# Editing a minibinder against a winged helix protein

The target was a winged helix DNA-binding domain-containing protein from Actinomycetes.

Target sequence: MPVGPDDTGGLDPVVHPIARLSICALLASGAEWLDFAAVRDSTGLSDSALSKHARTLEDAGYLEVRKGAVGRRPRTWFRLTPTGLRRYTAHVAALRALTT

Starting minibinder: MSLKEIVKEIMGDFVEKALKEDYKDPEAAKKVIEALKKGYEKVEKSGSKELEQIFLAFALLFALEFEKNGVDSSELFGEIKKLLKDLQ

Backbone model:
Amino acid sequence: MPVGPDDTGGLDPVVHPIARLSICALLASGAEWLDFAAVRDSTGLSDSALSKHARTLEDAGYLEVRKGAVGRRPRTWFRLTPTGLRRYTAHVAALRALTT
Amino acid sequence: MSLKEIVKEIMGDFVEKALKEDYKDPEAAKKVIEALKKGYEKVEKSGSKELEQIFLAFALLFALEFEKNGVDSSELFGEIKKLLKDLQ
């Protein structure tokens, strides 16, 4: 539902879906790198939903994804890029502006 | 009606009640949970998935503010996760 001079009302459509907002909020909270399981468990997302949303964030340039192994197990780690942090922060400000 | 006006009308009571709370006080978290449950009824009846997403975004931000201040927000986050699964 577009409002004002901006179709999104200042909301970033990459961040606006609650699943992606949750991922960004968690990663913005202080930890630089979090592994897949930590993000999944903290957000409550399924493995497939997290994979899908992380792909979208990475494709938009908001998320950095690193892959490796710990012992015999493959591991994936996530971190917000500087762009992702900036876009998330702006999105939160736009959300708060909806109530003023 | 603008999105800002709609948001204020549909969920303004919830957002304003939550913003007034002391995020260092564990009893405030219970008050925010209560306000969330009441506020979600109106949002859900609106039939707007976008308003539901905005509502849950605010609820998430309030839960994170409690966690940042060391207040147990597990019940509040649990309510949000439940509603998030219904939207996914």

All structures and binding effects here were predicted rather than measured, and may be mistaken.

## V7M

Replacing Val7 in the binder's first helix with methionine caused a large predicted loss. Valine had rested against the target's Leu98, and a longer side chain may not have fitted there. The mutant could not be placed reliably on the target, so that explanation is tentative.

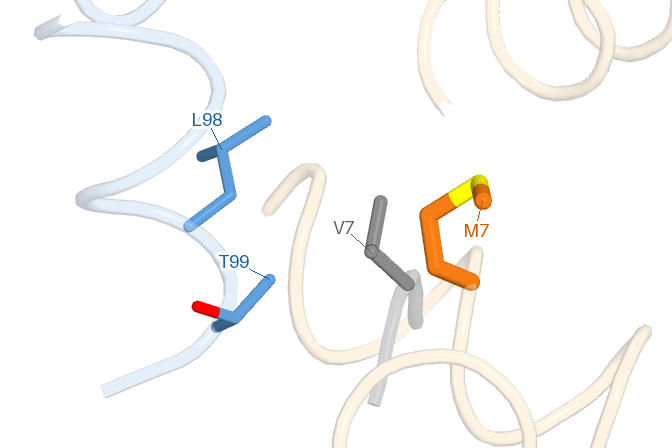
V7M beside target Leu98 and Thr99, with the old side chain in gray, the new one in orange and target residues in blue. Throughout, dashed lines are the polar contacts of just the one model drawn; a bond that most other predictions lack is treated as absent in the text.

## A57G

The A57G mutant, in helix 3, outperformed the starting design by a wide margin in silico and became the baseline. Alanine had leaned on target Leu95, whereas glycine only grazed Ile18, Leu21 and Leu95.

Nearby, binder Gln53 gained contact with target His16, and binder Ile54 traded target Leu98 for Leu11. Removing the methyl group may have let the helix settle more comfortably, outweighing glycine's usual cost to helix stability and the hydrogen bonds lost by binder Lys4 and Lys81.

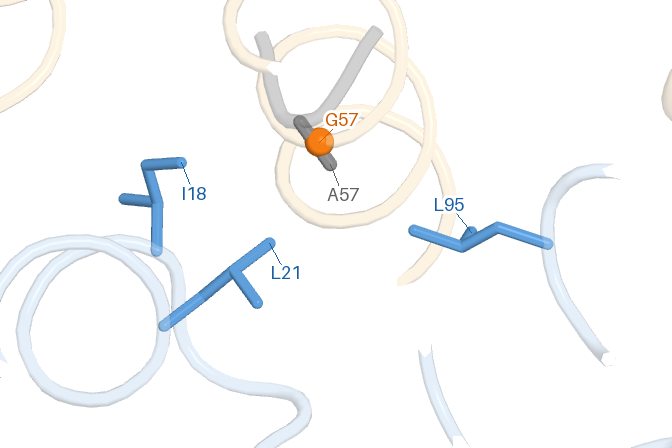
A57G with target Ile18, Leu21 and Leu95.

## L84F

In helix 4, L84F underperformed the baseline in silico. Phenylalanine met the same target residues as leucine, Ile18 and Leu45, so the ring added bulk without finding new partners. Binder Phe58 also lost touch with target Leu98, suggesting a shift across the interface.

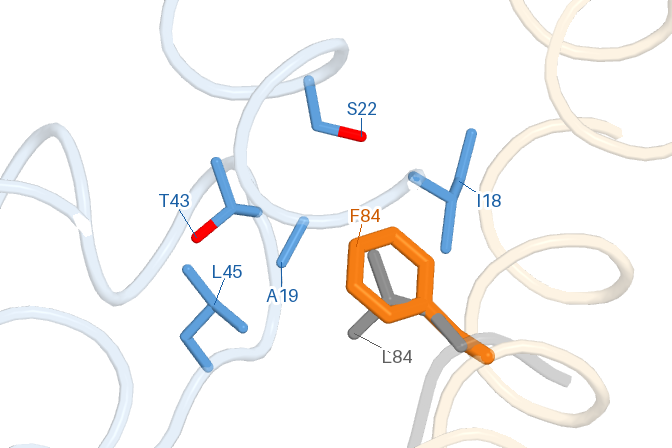
L84F among target Ile18, Ala19, Ser22, Thr43 and Leu45.

## Q88L

Changing the binder's last residue from glutamine to leucine brought a large predicted loss. Gln88 had no consistent partner, and leucine merely brushed target Leu45. The edit probably left a greasy side chain largely in water, with little burial to compensate.

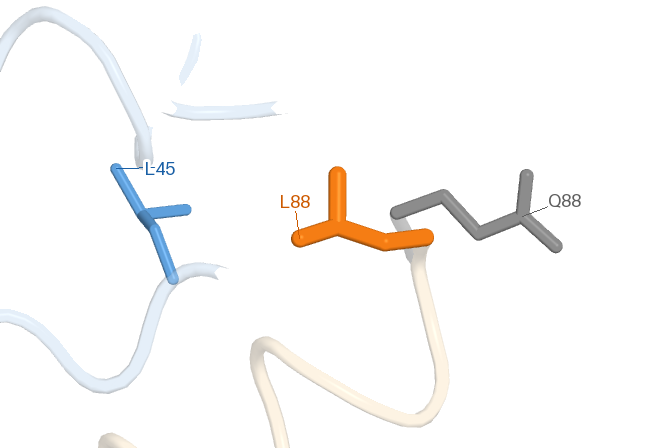
Q88L near target Leu45.

## G57K

With G57K in helix 3, the binder underperformed badly in silico. Glycine had lain just within reach of target Ile18, Leu21 and Leu95, while the lysine mutant had no dependable bound arrangement. A long, charged side chain would suit that hydrophobic patch poorly, and since alanine also trailed glycine, space was probably tight.

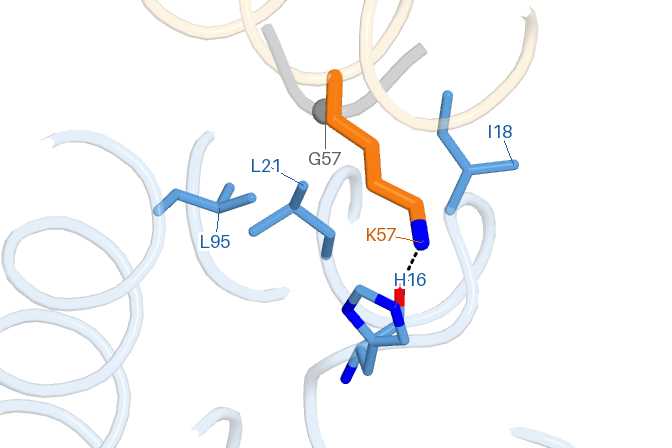
G57K with target His16, Ile18, Leu21 and Leu95.

## K4L

A large predicted loss followed the K4L edit in helix 1. Leucine kept lysine's contact with target Leu98, but the neighboring binder Leu3 lost its own. Lysine's flexible stem and charged tip may suit this spot better than a wholly nonpolar side chain.

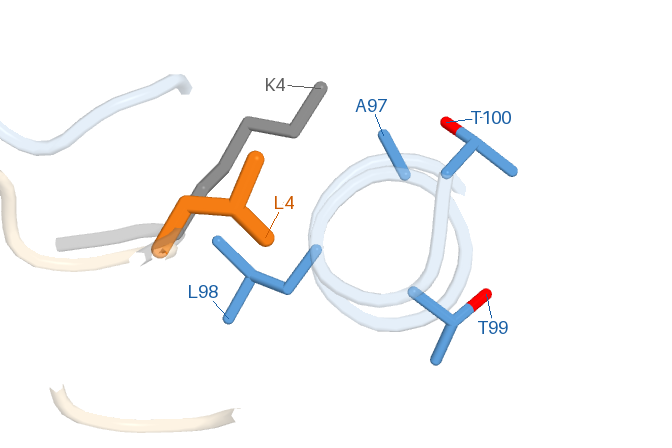
K4L alongside target Ala97, Leu98, Thr99 and Thr100.

## L60I

The helix 3 mutant L60I fell far short of the baseline in silico. Leucine had nestled against target Ile18 and Leu21; isoleucine kept Ile18 but exchanged Leu21 for the polar Ser22. Moving the branch closer to the backbone apparently spoiled a hydrophobic fit, even at the same size.

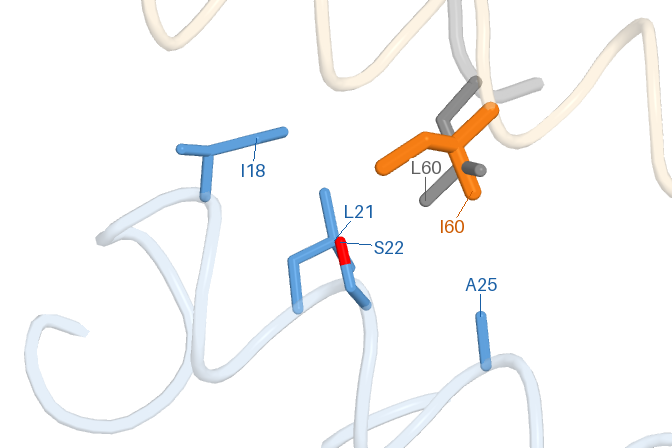
L60I facing target Ile18, Leu21, Ser22 and Ala25.

## L60W

At the same position, L60W produced a large predicted loss. Tryptophan gave up both target Ile18 and Leu21 and lay against Ser22 instead. Both replacements had lost Leu21, which suggests that leucine's particular shape was needed to reach it.

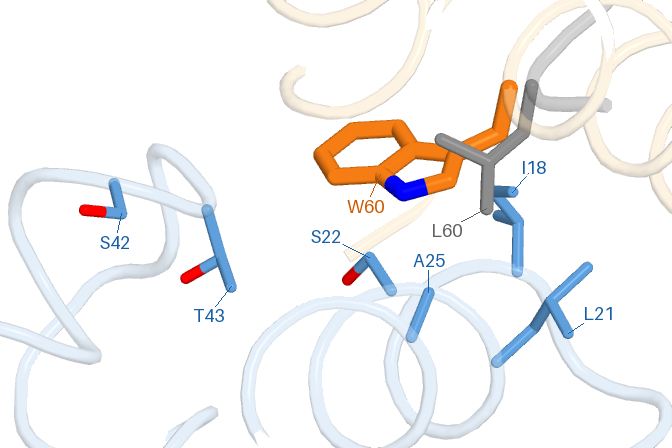
L60W with target Ile18, Leu21, Ser22, Ala25, Ser42 and Thr43.

## I54W

Elsewhere on helix 3, I54W heavily underperformed the baseline in silico. Tryptophan retained isoleucine's contacts with target Leu11 and His16, added Leu95 and Leu98, and formed a hydrogen bond to His16. These contacts do not explain the result, and they show that touching more of the target need not help.

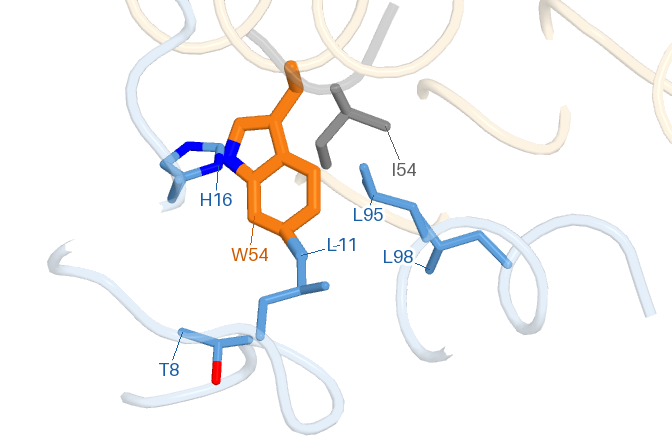
I54W among target Thr8, Leu11, His16, Leu95 and Leu98.

## L3F

Near the start of helix 1, L3F led to a large predicted loss. Leucine had bridged target Val3 and Leu98, from opposite ends of the target chain, but phenylalanine held only Leu98. Binder Phe58 also parted from that leucine, so the ring may have disturbed the surrounding fit.

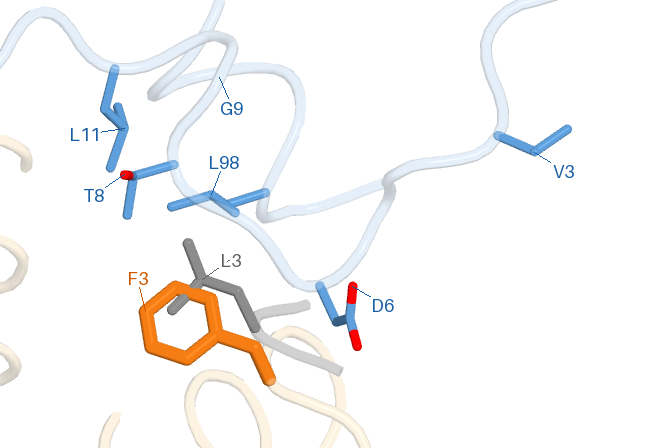
L3F with target residues including Val3, Leu11 and Leu98.

## L3I

The L3I mutant underperformed by a wide margin in silico. Isoleucine kept neither target Val3 nor Leu98 and found no lasting replacement. New contacts between binder Glu50 and target His16 did not rescue it. Together with L3F, this suggested that leucine's reach and branching mattered more than hydrophobicity alone.

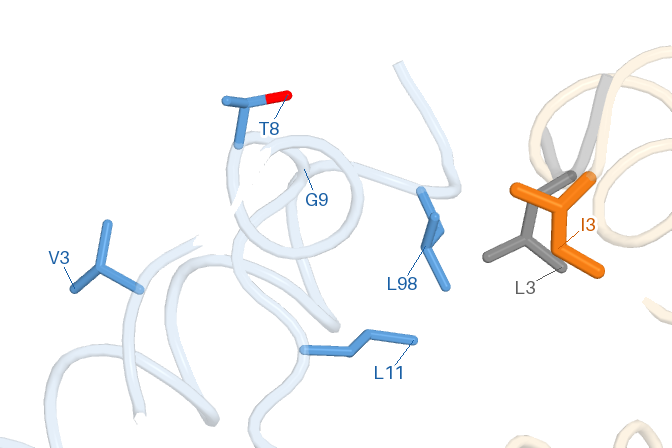
L3I near target Val3, Thr8, Gly9, Leu11 and Leu98.

## V15I

Farther along helix 1, V15I gave a predicted gain and joined A57G in the baseline. Both valine and isoleucine sat against target Thr99, and no contacts changed elsewhere. Isoleucine may have fitted more snugly, but the contacts leave the cause open.

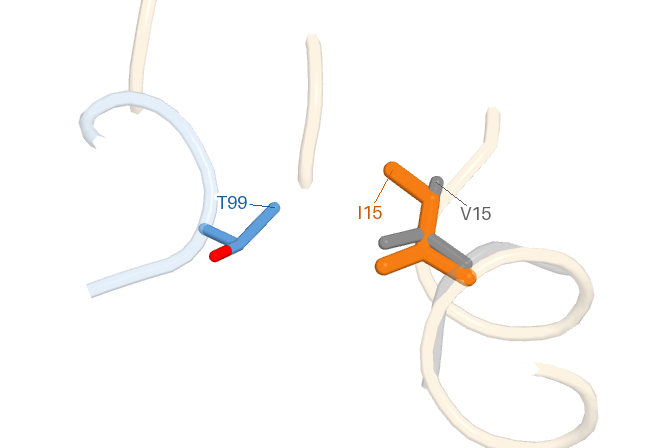
V15I beside target Thr99.

## F58G

Removing the helix 3 ring with F58G resulted in a large predicted loss. Phenylalanine had covered target Leu95, Leu98 and Thr99, and glycine reached none of them. The edit likely opened a gap in the hydrophobic interface, just one position away from where glycine had helped.

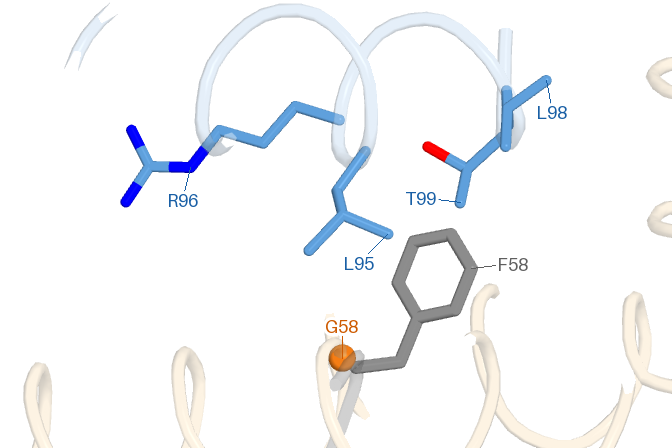
F58G with target Leu95, Arg96, Leu98 and Thr99.

## E50D

The E50D mutant, also in helix 3, outperformed the baseline in silico, and the edit was carried forward. Aspartate preserved the hydrogen bond that glutamate now made to target His16 and added contact with Pro2. Binder Leu84 also picked up target Leu45. The shorter side chain carries the same charge and may have held the bond at a smaller cost in flexibility.

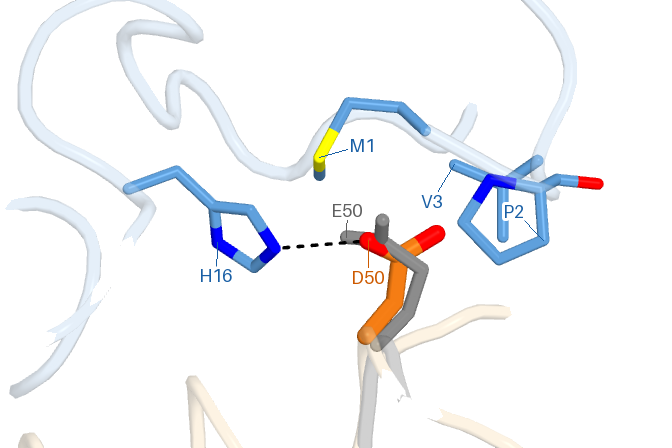
E50D near target Met1, Pro2, Val3 and His16.

## I15T

Back in helix 1, I15T was roughly neutral in silico, so the baseline kept isoleucine. Threonine still touched target Thr99, while helix 4 gained some contacts and shed others. Because a smaller, polar residue matched isoleucine, the earlier gain over valine is hard to attribute simply to size or hydrophobicity.

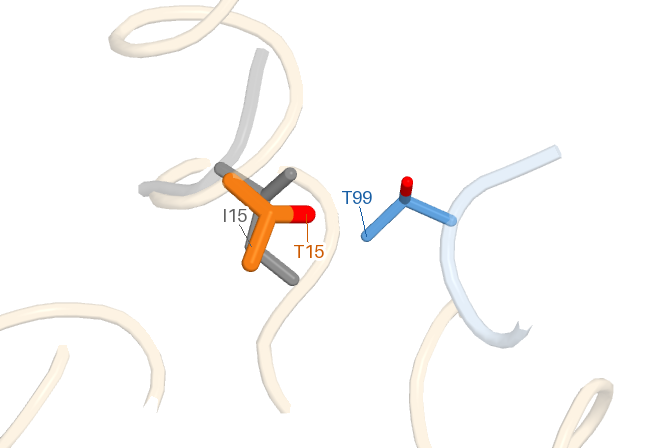
I15T beside target Thr99.

## K4Y

Putting tyrosine into helix 1 with K4Y gave a predicted loss. Like lysine in this baseline, it contacted target Leu98 and Thr100 and hydrogen-bonded to the Thr100 backbone. Farther away, binder Leu84 and Lys85 lost target Leu45 and Gly44, respectively. Both edits at position 4 removed a positive charge, a possible shared cause that the contacts cannot confirm.

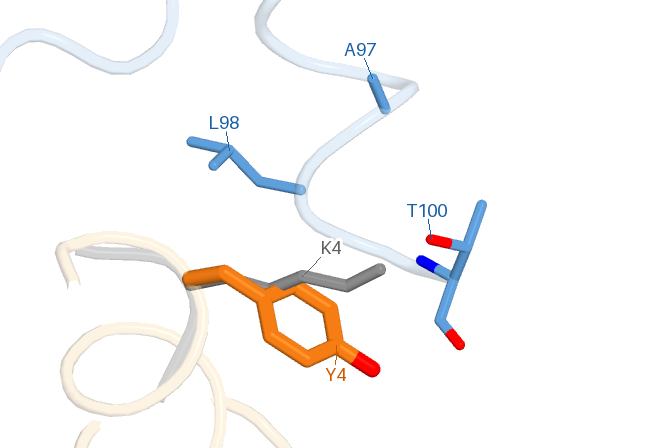
K4Y alongside target Ala97, Leu98 and Thr100.

## V15I/E50D/A57G

The best design overall carried V15I/E50D/A57G and far outperformed the starting minibinder in silico, with a confidently modelled interface.

Final sequence: MSLKEIVKEIMGDFIEKALKEDYKDPEAAKKVIEALKKGYEKVEKSGSKDLEQIFLGFALLFALEFEKNGVDSSELFGEIKKLLKDLQ

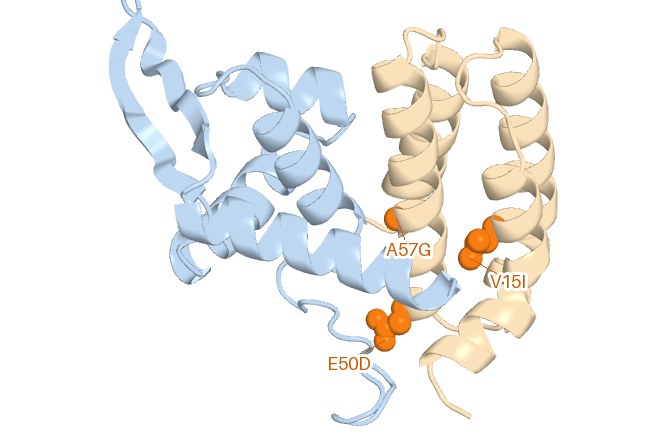
The whole final complex, with the target in pale blue, the binder in pale orange and the V15I/E50D/A57G positions as orange spheres.

## What this target wants from a binder

The predictions favor a closely fitted hydrophobic face on binder helix 3. That means leucine at 60 against target Ile18 and Leu21, phenylalanine at 58 across Leu95, Leu98 and Thr99, and isoleucine at 54 beside Leu11 and His16. Binder position 57 did best as glycine, and position 50 as a short acid bonded to target His16.

On the flanking helices, they favor binder Leu3, Lys4 and Val7 around target Leu98, isoleucine or threonine at 15 against target Thr99, and leucine at 84 against target Ile18 and Leu45.

They argue against adding a side chain at binder position 57, stripping the ring from 58, replacing Lys4 with leucine or tyrosine, or making the terminal Gln88 greasy. Extra bulk at 3, 7, 54, 60 and 84 was also disfavored, and at 3 and 60 even swapping leucine for isoleucine carried a large predicted cost.